The target is a KOW domain-containing protein from Noviherbaspirillum.

Target sequence: MSKIRVGDTVAFRRDVAGKCASGEVAKYRGVVTGIAGEWLFIEETGGKTKVMPIVQMTRVGPNGALLELV

Starting antibody Fv, with the heavy chain (HC) and light chain (LC) each numbered sequentially: VH: EVQLVQSGAEVKKPGSSVKVSCKASGGTFSKRGYSWVRQAPGQGLEWMGGIILIIDMINYAQKFQGRVTITADESTSTAYMELSSLRSEDTAVYYCARGFSAGDAIGIWGQGTLVTVSS VL: NFMLTQPHSVSESPGKTVTISCTRSSGDIGDYYVYWYQQRPGSAPTTVIYRNNKRPSGVPDRFSGSIDSSSNSASLTISGLKTEDEADYYCQSQEDYKFILVFGGGTKLTVL

The two are predicted to dock like this:
């Protein structure tokens, strides 16, 4: 898996999103603003920050594709 | 809008401890990270440690591990740094700082607290 | 465990442009954000650049920040220098996921 860095756009991994009934998890996107311990700090559109486990997230590539293998 | 106000200057003897306070006004205290940075006379900035309240994470620079304790009191919106076993080389200005957002480590700086350690 | 190396001093005339470098000794400069702090004599530091290239409210747009992956460095650029810009400047970044912060050694800017 590609290393997540500050400034990356991230989404939930497909296996995580596939376990959720809501389609909103699969659509989630945000920009990494910080990394500490096992956590990502993610800034969403509108400026709100969420804290997510690194292991649940993956990078979104320049073309919008998730940078992970199924 | 957010201000960090630190406790006043202190004069200490070698072997004692000092506890510096940093009161945040404005903004949300519990959603931020706080760092402690010191500066000896004529020297550069040196990170001592920090606390990230939202993930309950505290880390210290290796140099200060075992002598520094960083805490926070959410009810008073105050962060604290305590440095024990003081030596003359601990004479410095001690700054607290708060990130601009939850993901930033340092953004807004306190005014500094001079701690003088002399025999 | 890394260092951020800055020139000890730089000087330039009012109205000119200066660039202060900040080179990371190991790891990738792009993995964590770089911050820049200004400290005037006798004063607390203030943040002039955050997240590589962003300016806090109140910081003039003649201050800019950049990252260069090929040299593994960050730069603070100050154009249209004013005498009030005479100060010490520090860069700062994060070692790794453990949230350990490291400052550069500082650069004294003289405006002559």
């Amino acid at each position: 898996m590609s290393k997540i860095r500050v400034g990356d756009t991230v989404a939930f991994r497909r296996d995580v999103a596939g376990k959720c009934a809501s389609g909103e998890v699969a659509k989630y996107r945000g920009v990494v603003t910080g990394i500490a311990g096992e956590w990502l700090f993610i800034e969403e559109t509108g400026g709100k920050t969420k804290v997510m486990p690194i292991v649940q997230m993956t990078r979104v590539g320049p073309n919008g594709a998730l940078l992970e293998l199924v | 809008e957010v201000q960090l106000v630190q406790s006043g200057a202190e004069v200490k003897k070698p072997g004692s401890s000092v506890k510096v306070s940093c009161k945040a006004s404005g903004g949300t205290f519990s959603k931020r990270g706080y760092s402690w940075v010191r500066q000896a006379p004529g020297q550069g900035l040196e990170w001592m440690g920090g606390i990230i309240l939202i993930i309950d994470m505290i880390n210290y620079a290796q140099k200060f591990q075992g002598r520094v304790t960083i805490t926070a009191d959410e009810s008073t919106s105050t962060a604290y740094m305590e440095l024990s076993s003081l030596r003359s080389e601990d004479t410095a200005v001690y700054y607290c700082a708060r990130g601009f957002s939850a993901g930033d480590a340092i953004g807004i700086w306190g005014q500094g607290t001079l701690v003088t350690v002399s025999s | 465990n890394f260092m951020l190396t800055q020139p000890h001093s730089v000087s330039e005339s009012p109205g000119k442009t200066v660039t202060i470098s900040c080179t990371r000794s190991s790891g990738d400069i792009g993995d964590y954000y770089v911050y820049w702090y200004q400290q005037r004599p006798g004063s607390a530091p203030t943040t002039v650049i955050y997240r590589n290239n962003k300016r806090p409210s109140g910081v003039p747009d003649r201050f800019s920040g950049s990252i260069d992956s090929s040299s593994n460095s960050a730069s603070l650029t100050i154009s249209g220098l004013k005498t009030e810009d005479e100060a010490d400047y520090y860069c700062q970044s994060q070692e790794d996921y453990k949230f350990i912060l490291v400052f550069g050694g500082g650069t004294k800017l003289t405006v002559l």

All structures and outcomes here come from computed predictions, not from measurements.

The first step changes HC Gly103 to Tyr, after which the predicted affinity for the target is about the same. The glycine, in CDR-H3, only grazes target Thr33, Gly34 and Phe41. Tyrosine lies against Gly34, Ala36 and Phe41 and hydrogen-bonds to the Ile35 backbone. Other contacts shift, including HC Ala102 coming off target Phe41, so gains and losses may cancel. The starting design remains the baseline.

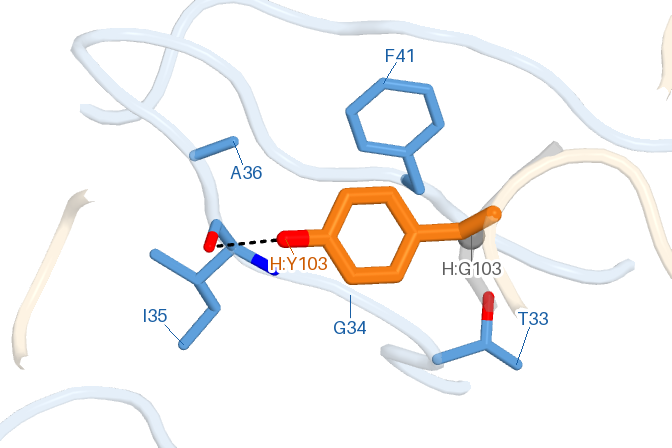
HC Gly103 to Tyr, with the old residue in gray, the new one in orange, and target Thr33, Gly34, Ile35, Ala36 and Phe41 in blue. The close-ups each come from a single predicted structure, whose polar contacts are dashed; the text follows the consensus of the predictions, so the two can differ.

Note on LC Tyr33 to Ala: predicted binding stays put. This CDR-L1 tyrosine rests on target Val6 and Thr33 and hydrogen-bonds to the backbone of Gly7 and Val32. Alanine keeps only the Val6 contact, while LC Arg51 gains contact with target Val6 and loses its salt bridge to Glu43. The contacts do not explain why these losses cost so little. Tyrosine stays.

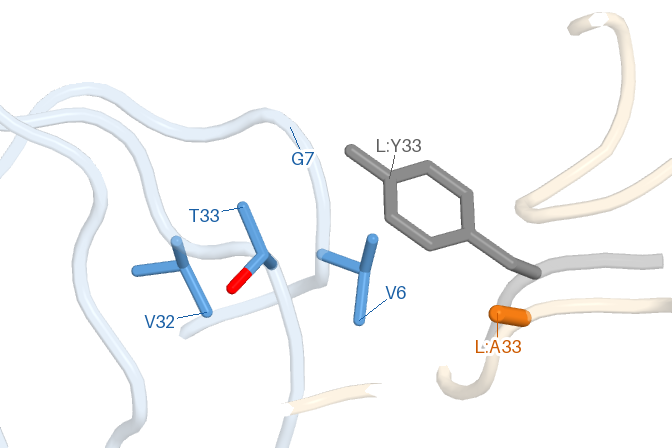
LC Tyr33 to Ala beside target Val6, Gly7, Val32 and Thr33.

The LC Tyr32 to Gln variant is predicted to bind the target more tightly than the baseline. In CDR-L1, a ring lying against target Ile35 gives way to an amide that hydrogen-bonds to its backbone. Nearby, LC Asp96 gains a salt bridge to target Lys3, and LC Asp31 and Tyr97 settle against that lysine, though some packing at target Ala36 and Gly37 goes. A polar partner may suit this exposed backbone better than a ring does. The change joins the baseline.

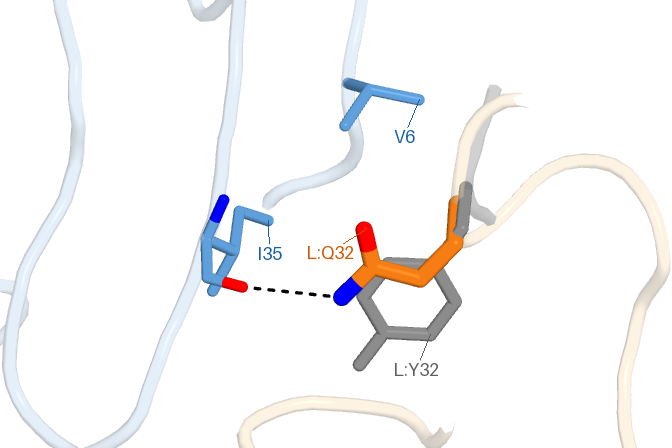
LC Tyr32 to Gln beside target Val6 and Ile35.

After changing LC Tyr97 to Asn, the computed affinity is about the same. In the baseline, this CDR-L3 tyrosine touches target Lys3, Ile35 and Ile54 and hydrogen-bonds to the Ile4 backbone. Asparagine retains only the main-chain hydrogen bond with target Gly37, which needs no ring and may be the more important interaction. The change is not kept.

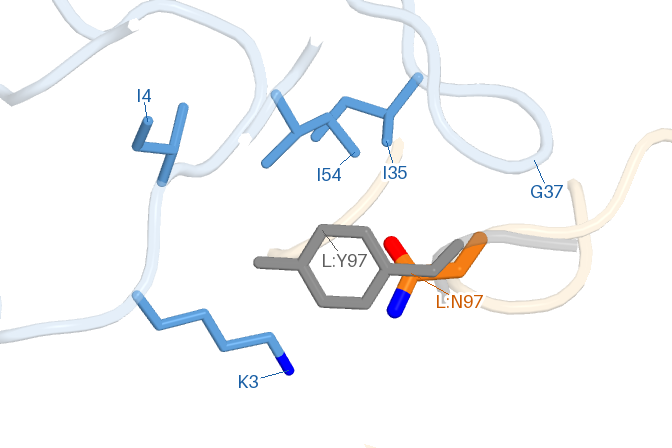
LC Tyr97 to Asn with target Lys3, Ile4, Ile35, Gly37 and Ile54.

Note on HC Ala102 to Pro: predicted binding goes up. Both residues sit against target Phe41 and Thr49, so no new partner accounts for the gain. Proline restricts the backbone and may hold CDR-H3 in a suitable shape while offering a compact nonpolar surface. It is carried forward.

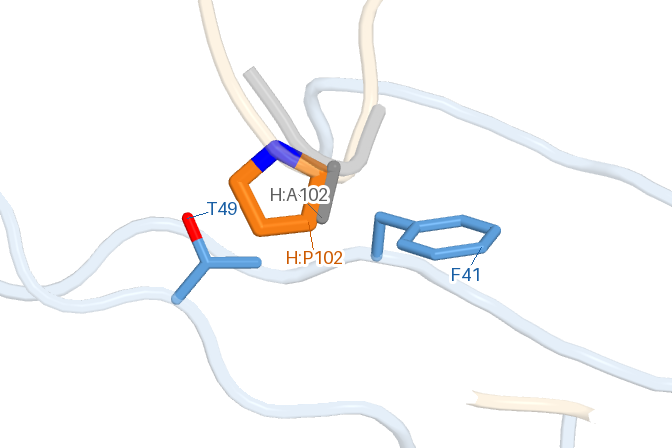
HC Ala102 to Pro beside target Phe41 and Thr49.

The LC Arg51 to Asn variant is modelled as binding far less tightly than the baseline. Arginine reaches from CDR-L2 across target Thr33 to form a salt bridge with Glu43. The short, neutral asparagine makes no lasting contact, and LC Gln32 and Tyr33 also lose their hydrogen bonds to the target backbone. This suggests that arginine helps seat neighboring CDR-L1. The baseline keeps it.

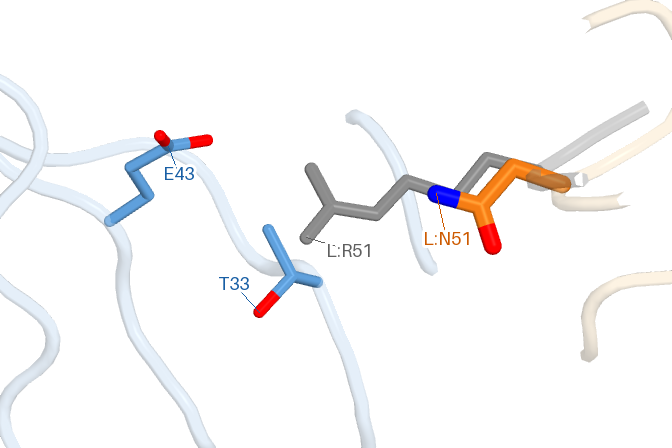
LC Arg51 to Asn beside target Thr33 and Glu43.

After changing LC Tyr33 to Val, the predicted affinity is lower. Valine touches target Val6 but gives up Thr33 and the backbone hydrogen bonds to Gly7 and Val32. LC Gln32 loses its bond to target Ile35, and LC Arg51 its salt bridge. Since alanine is tolerated in an earlier baseline, loss of the ring is an incomplete explanation; valine's branching or the disturbance of LC Gln32 may matter. The change is dropped.

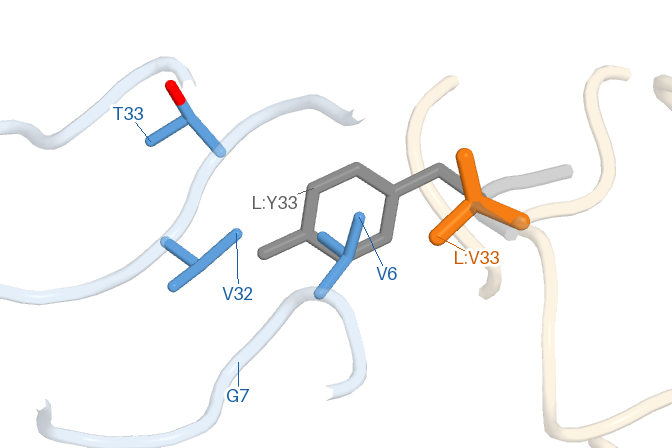
LC Tyr33 to Val with target Val6, Gly7, Val32 and Thr33.

Note on HC Ile54 to Phe: computed binding stays about level. Either side chain at this CDR-H2 position meets target Phe41 and Val51. Isoleucine apparently covers this hydrophobic patch well enough that a larger ring adds little, and it stays.

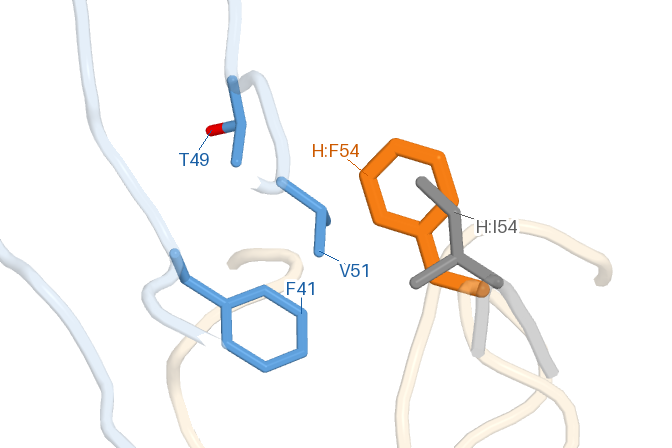
HC Ile54 to Phe beside target Phe41, Thr49 and Val51.

The HC Ile55 to Lys variant is expected to bind about as tightly as the baseline. This CDR-H2 position keeps its contact with target Trp39 and trades Phe41 for Val51. The hydrocarbon stretch of lysine can plausibly stand in for isoleucine against the tryptophan ring. The baseline is unchanged.

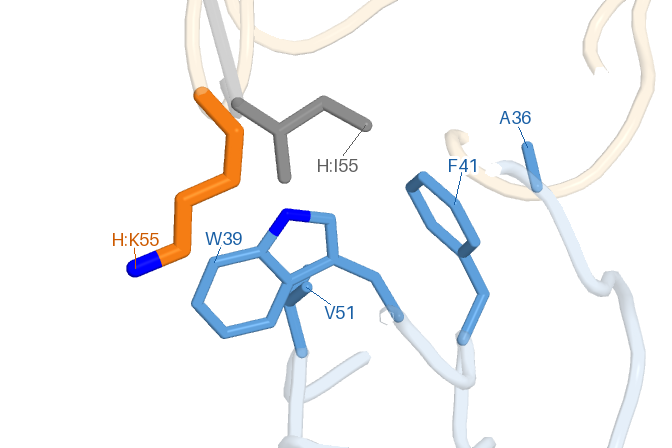
HC Ile55 to Lys with target Ala36, Trp39, Phe41 and Val51.

After changing LC Arg51 to Lys, the modelled affinity is lower. Lysine preserves the positive charge, yet it only brushes target Thr33 and forms no salt bridge with Glu43. LC Tyr33 also loses its hydrogen bond to target Gly7. Together with the asparagine step, this suggests that the site needs arginine's reach and flat guanidinium group as well as its charge. Arginine stays.

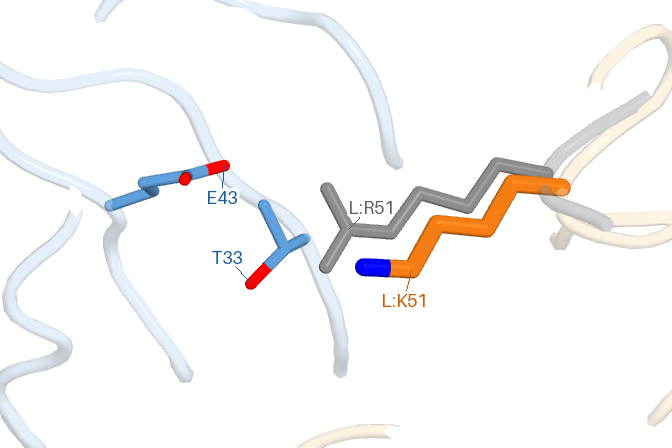
LC Arg51 to Lys beside target Thr33 and Glu43.

Note on HC Met57 to Ile: predicted binding is essentially unchanged. Methionine extends from CDR-H2 onto target Ala36, which the shorter isoleucine hardly reaches. That small contact seems to contribute little. The change is not carried forward.

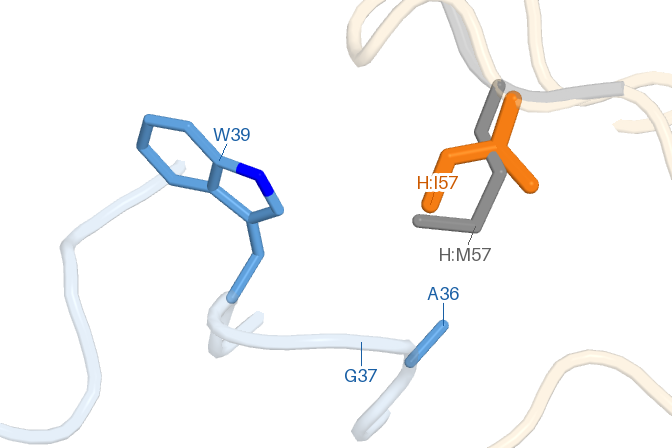
HC Met57 to Ile with target Ala36, Gly37 and Trp39.

The variant combining HC Met57 to Val and LC Asp31 to Glu is predicted to bind less tightly than the baseline. In CDR-L1, glutamate keeps aspartate's salt bridges to target Lys3 and Arg5, lies against both, and adds a main-chain hydrogen bond with Val6. Meanwhile, the HC valine loses touch with target Ala36, and HC Ile52 comes off target Phe41. The HC losses may outweigh the LC gains, but this step cannot separate the two changes. Neither is kept.

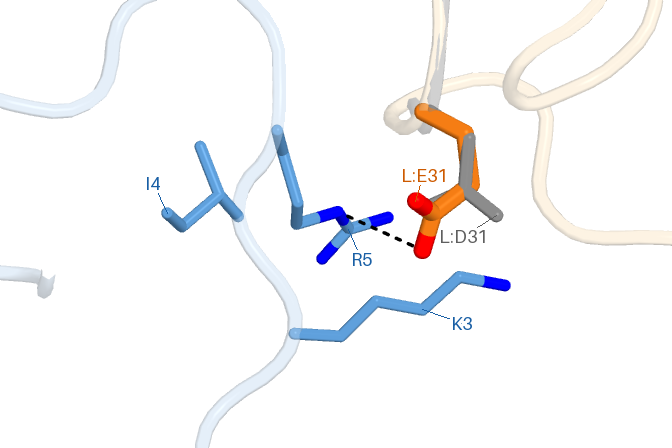
LC Asp31 to Glu beside target Lys3, Ile4 and Arg5.

After changing HC Gly33 to Gln and LC Asp31 to Ser together, the predicted affinity is much higher. The glycine, in CDR-H1, has no stable target contact, and glutamine just reaches target Phe41. Serine gives up the salt bridges to target Lys3 and Arg5, leaving light contact with Arg5, Val6 and Ile35. LC Asp96 also loses its salt bridge to target Lys3, and HC Ile55 its contact with target Phe41. The contacts do not explain so large a gain, and neither change can be credited alone. Both enter the baseline.

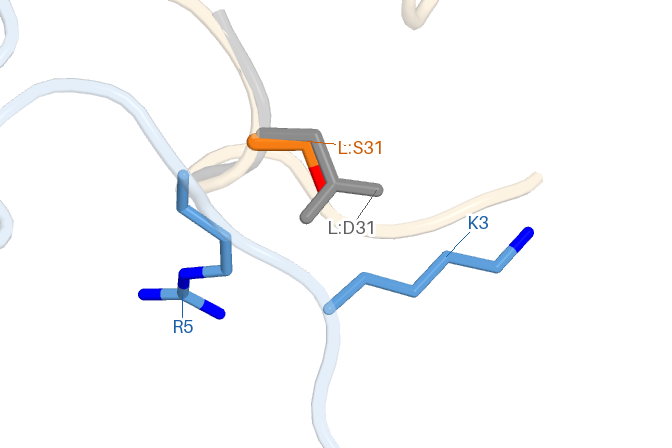
LC Asp31 to Ser beside target Lys3 and Arg5.

Note on HC Pro102 to Val with LC Tyr33 to Ile: predicted binding falls sharply. In the baseline, proline meets target Phe41 and Thr49, while tyrosine contacts target Val6 and Thr33 and bonds to the nearby backbone. The variant cannot be placed reliably on the target, so its contacts are unknown. Isoleucine is branched like the valine tried at LC position 33, and removing proline may loosen CDR-H3, so either change or both could be responsible. Both are dropped.

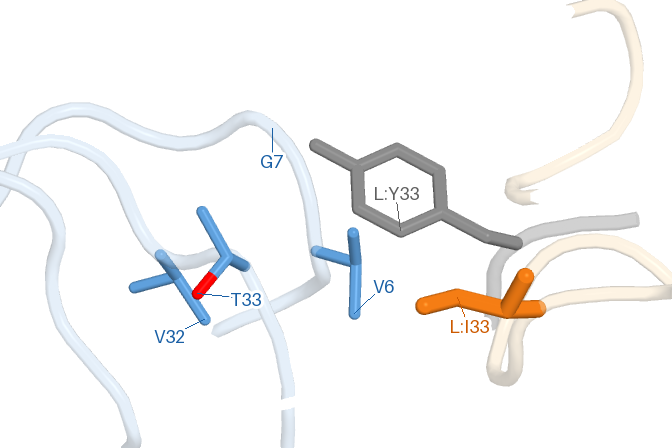
LC Tyr33 to Ile with target Val6, Gly7, Val32 and Thr33.

The HC Pro102 to Trp variant is computed to bind far less tightly than the baseline. Tryptophan keeps the contacts with target Phe41 and Thr49 and extends to Lys50 and Val51, so lost packing is not the explanation. Its bulk may strain the fit, or the loop may miss proline's constraint. Proline stays.

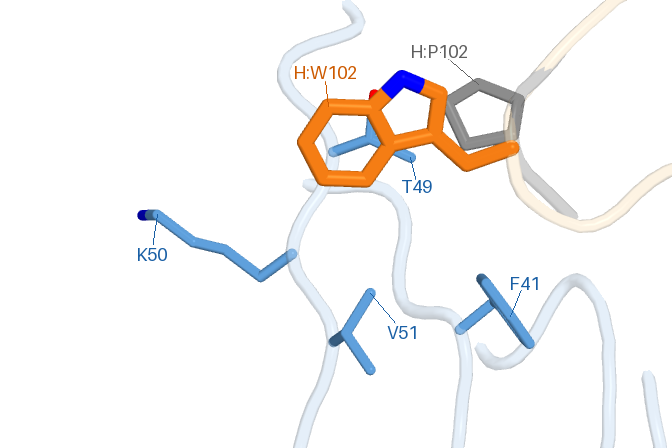
HC Pro102 to Trp with target Phe41, Thr49, Lys50 and Val51.

The best design of the series carries LC Tyr32 to Gln, HC Ala102 to Pro, HC Gly33 to Gln and LC Asp31 to Ser. It is predicted to bind far better than the starting design, with moderate confidence in the modelled interface.

Final sequence: VH: EVQLVQSGAEVKKPGSSVKVSCKASGGTFSKRQYSWVRQAPGQGLEWMGGIILIIDMINYAQKFQGRVTITADESTSTAYMELSSLRSEDTAVYYCARGFSPGDAIGIWGQGTLVTVSS VL: NFMLTQPHSVSESPGKTVTISCTRSSGDIGSQYVYWYQQRPGSAPTTVIYRNNKRPSGVPDRFSGSIDSSSNSASLTISGLKTEDEADYYCQSQEDYKFILVFGGGTKLTVL

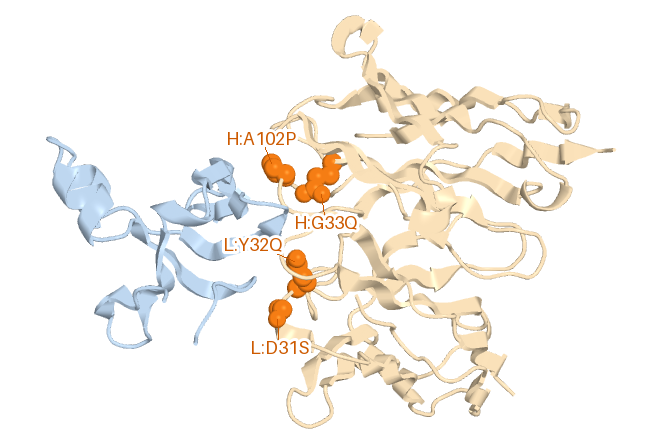
The whole final complex, with the target in pale blue, the binder in pale orange, and side chains that differ from the start as orange spheres.

Against this target, the predictions favor LC side chains that hydrogen-bond to exposed backbone. Glutamine is preferred over tyrosine at LC position 32, where it joins LC Gln94 in bonding to target Ile35. LC position 51 calls for arginine across target Thr33 and Glu43, with lysine worse and asparagine much worse. At LC position 33, tyrosine is favored over valine, and isoleucine is suspect, although alanine is tolerated in the starting design. LC Asp28 pairs with target Arg5 but is untested, and LC position 97 keeps its main-chain bond to target Gly37 as either tyrosine or asparagine.

Around target Phe41, the predictions favor nonpolar HC contacts, with compact, rigid proline at HC position 102 ahead of alanine and far ahead of tryptophan. HC Ile52 and Ile54 cover the same patch, and the single changes tried at HC positions 54, 55 and 57 make little difference. HC Gln33 and LC Ser31 are favored as a pair, even at the cost of salt bridges. The predictions argue against replacing LC Arg51, putting a beta-branched residue at LC position 33, or enlarging HC Pro102 simply to touch more of the target.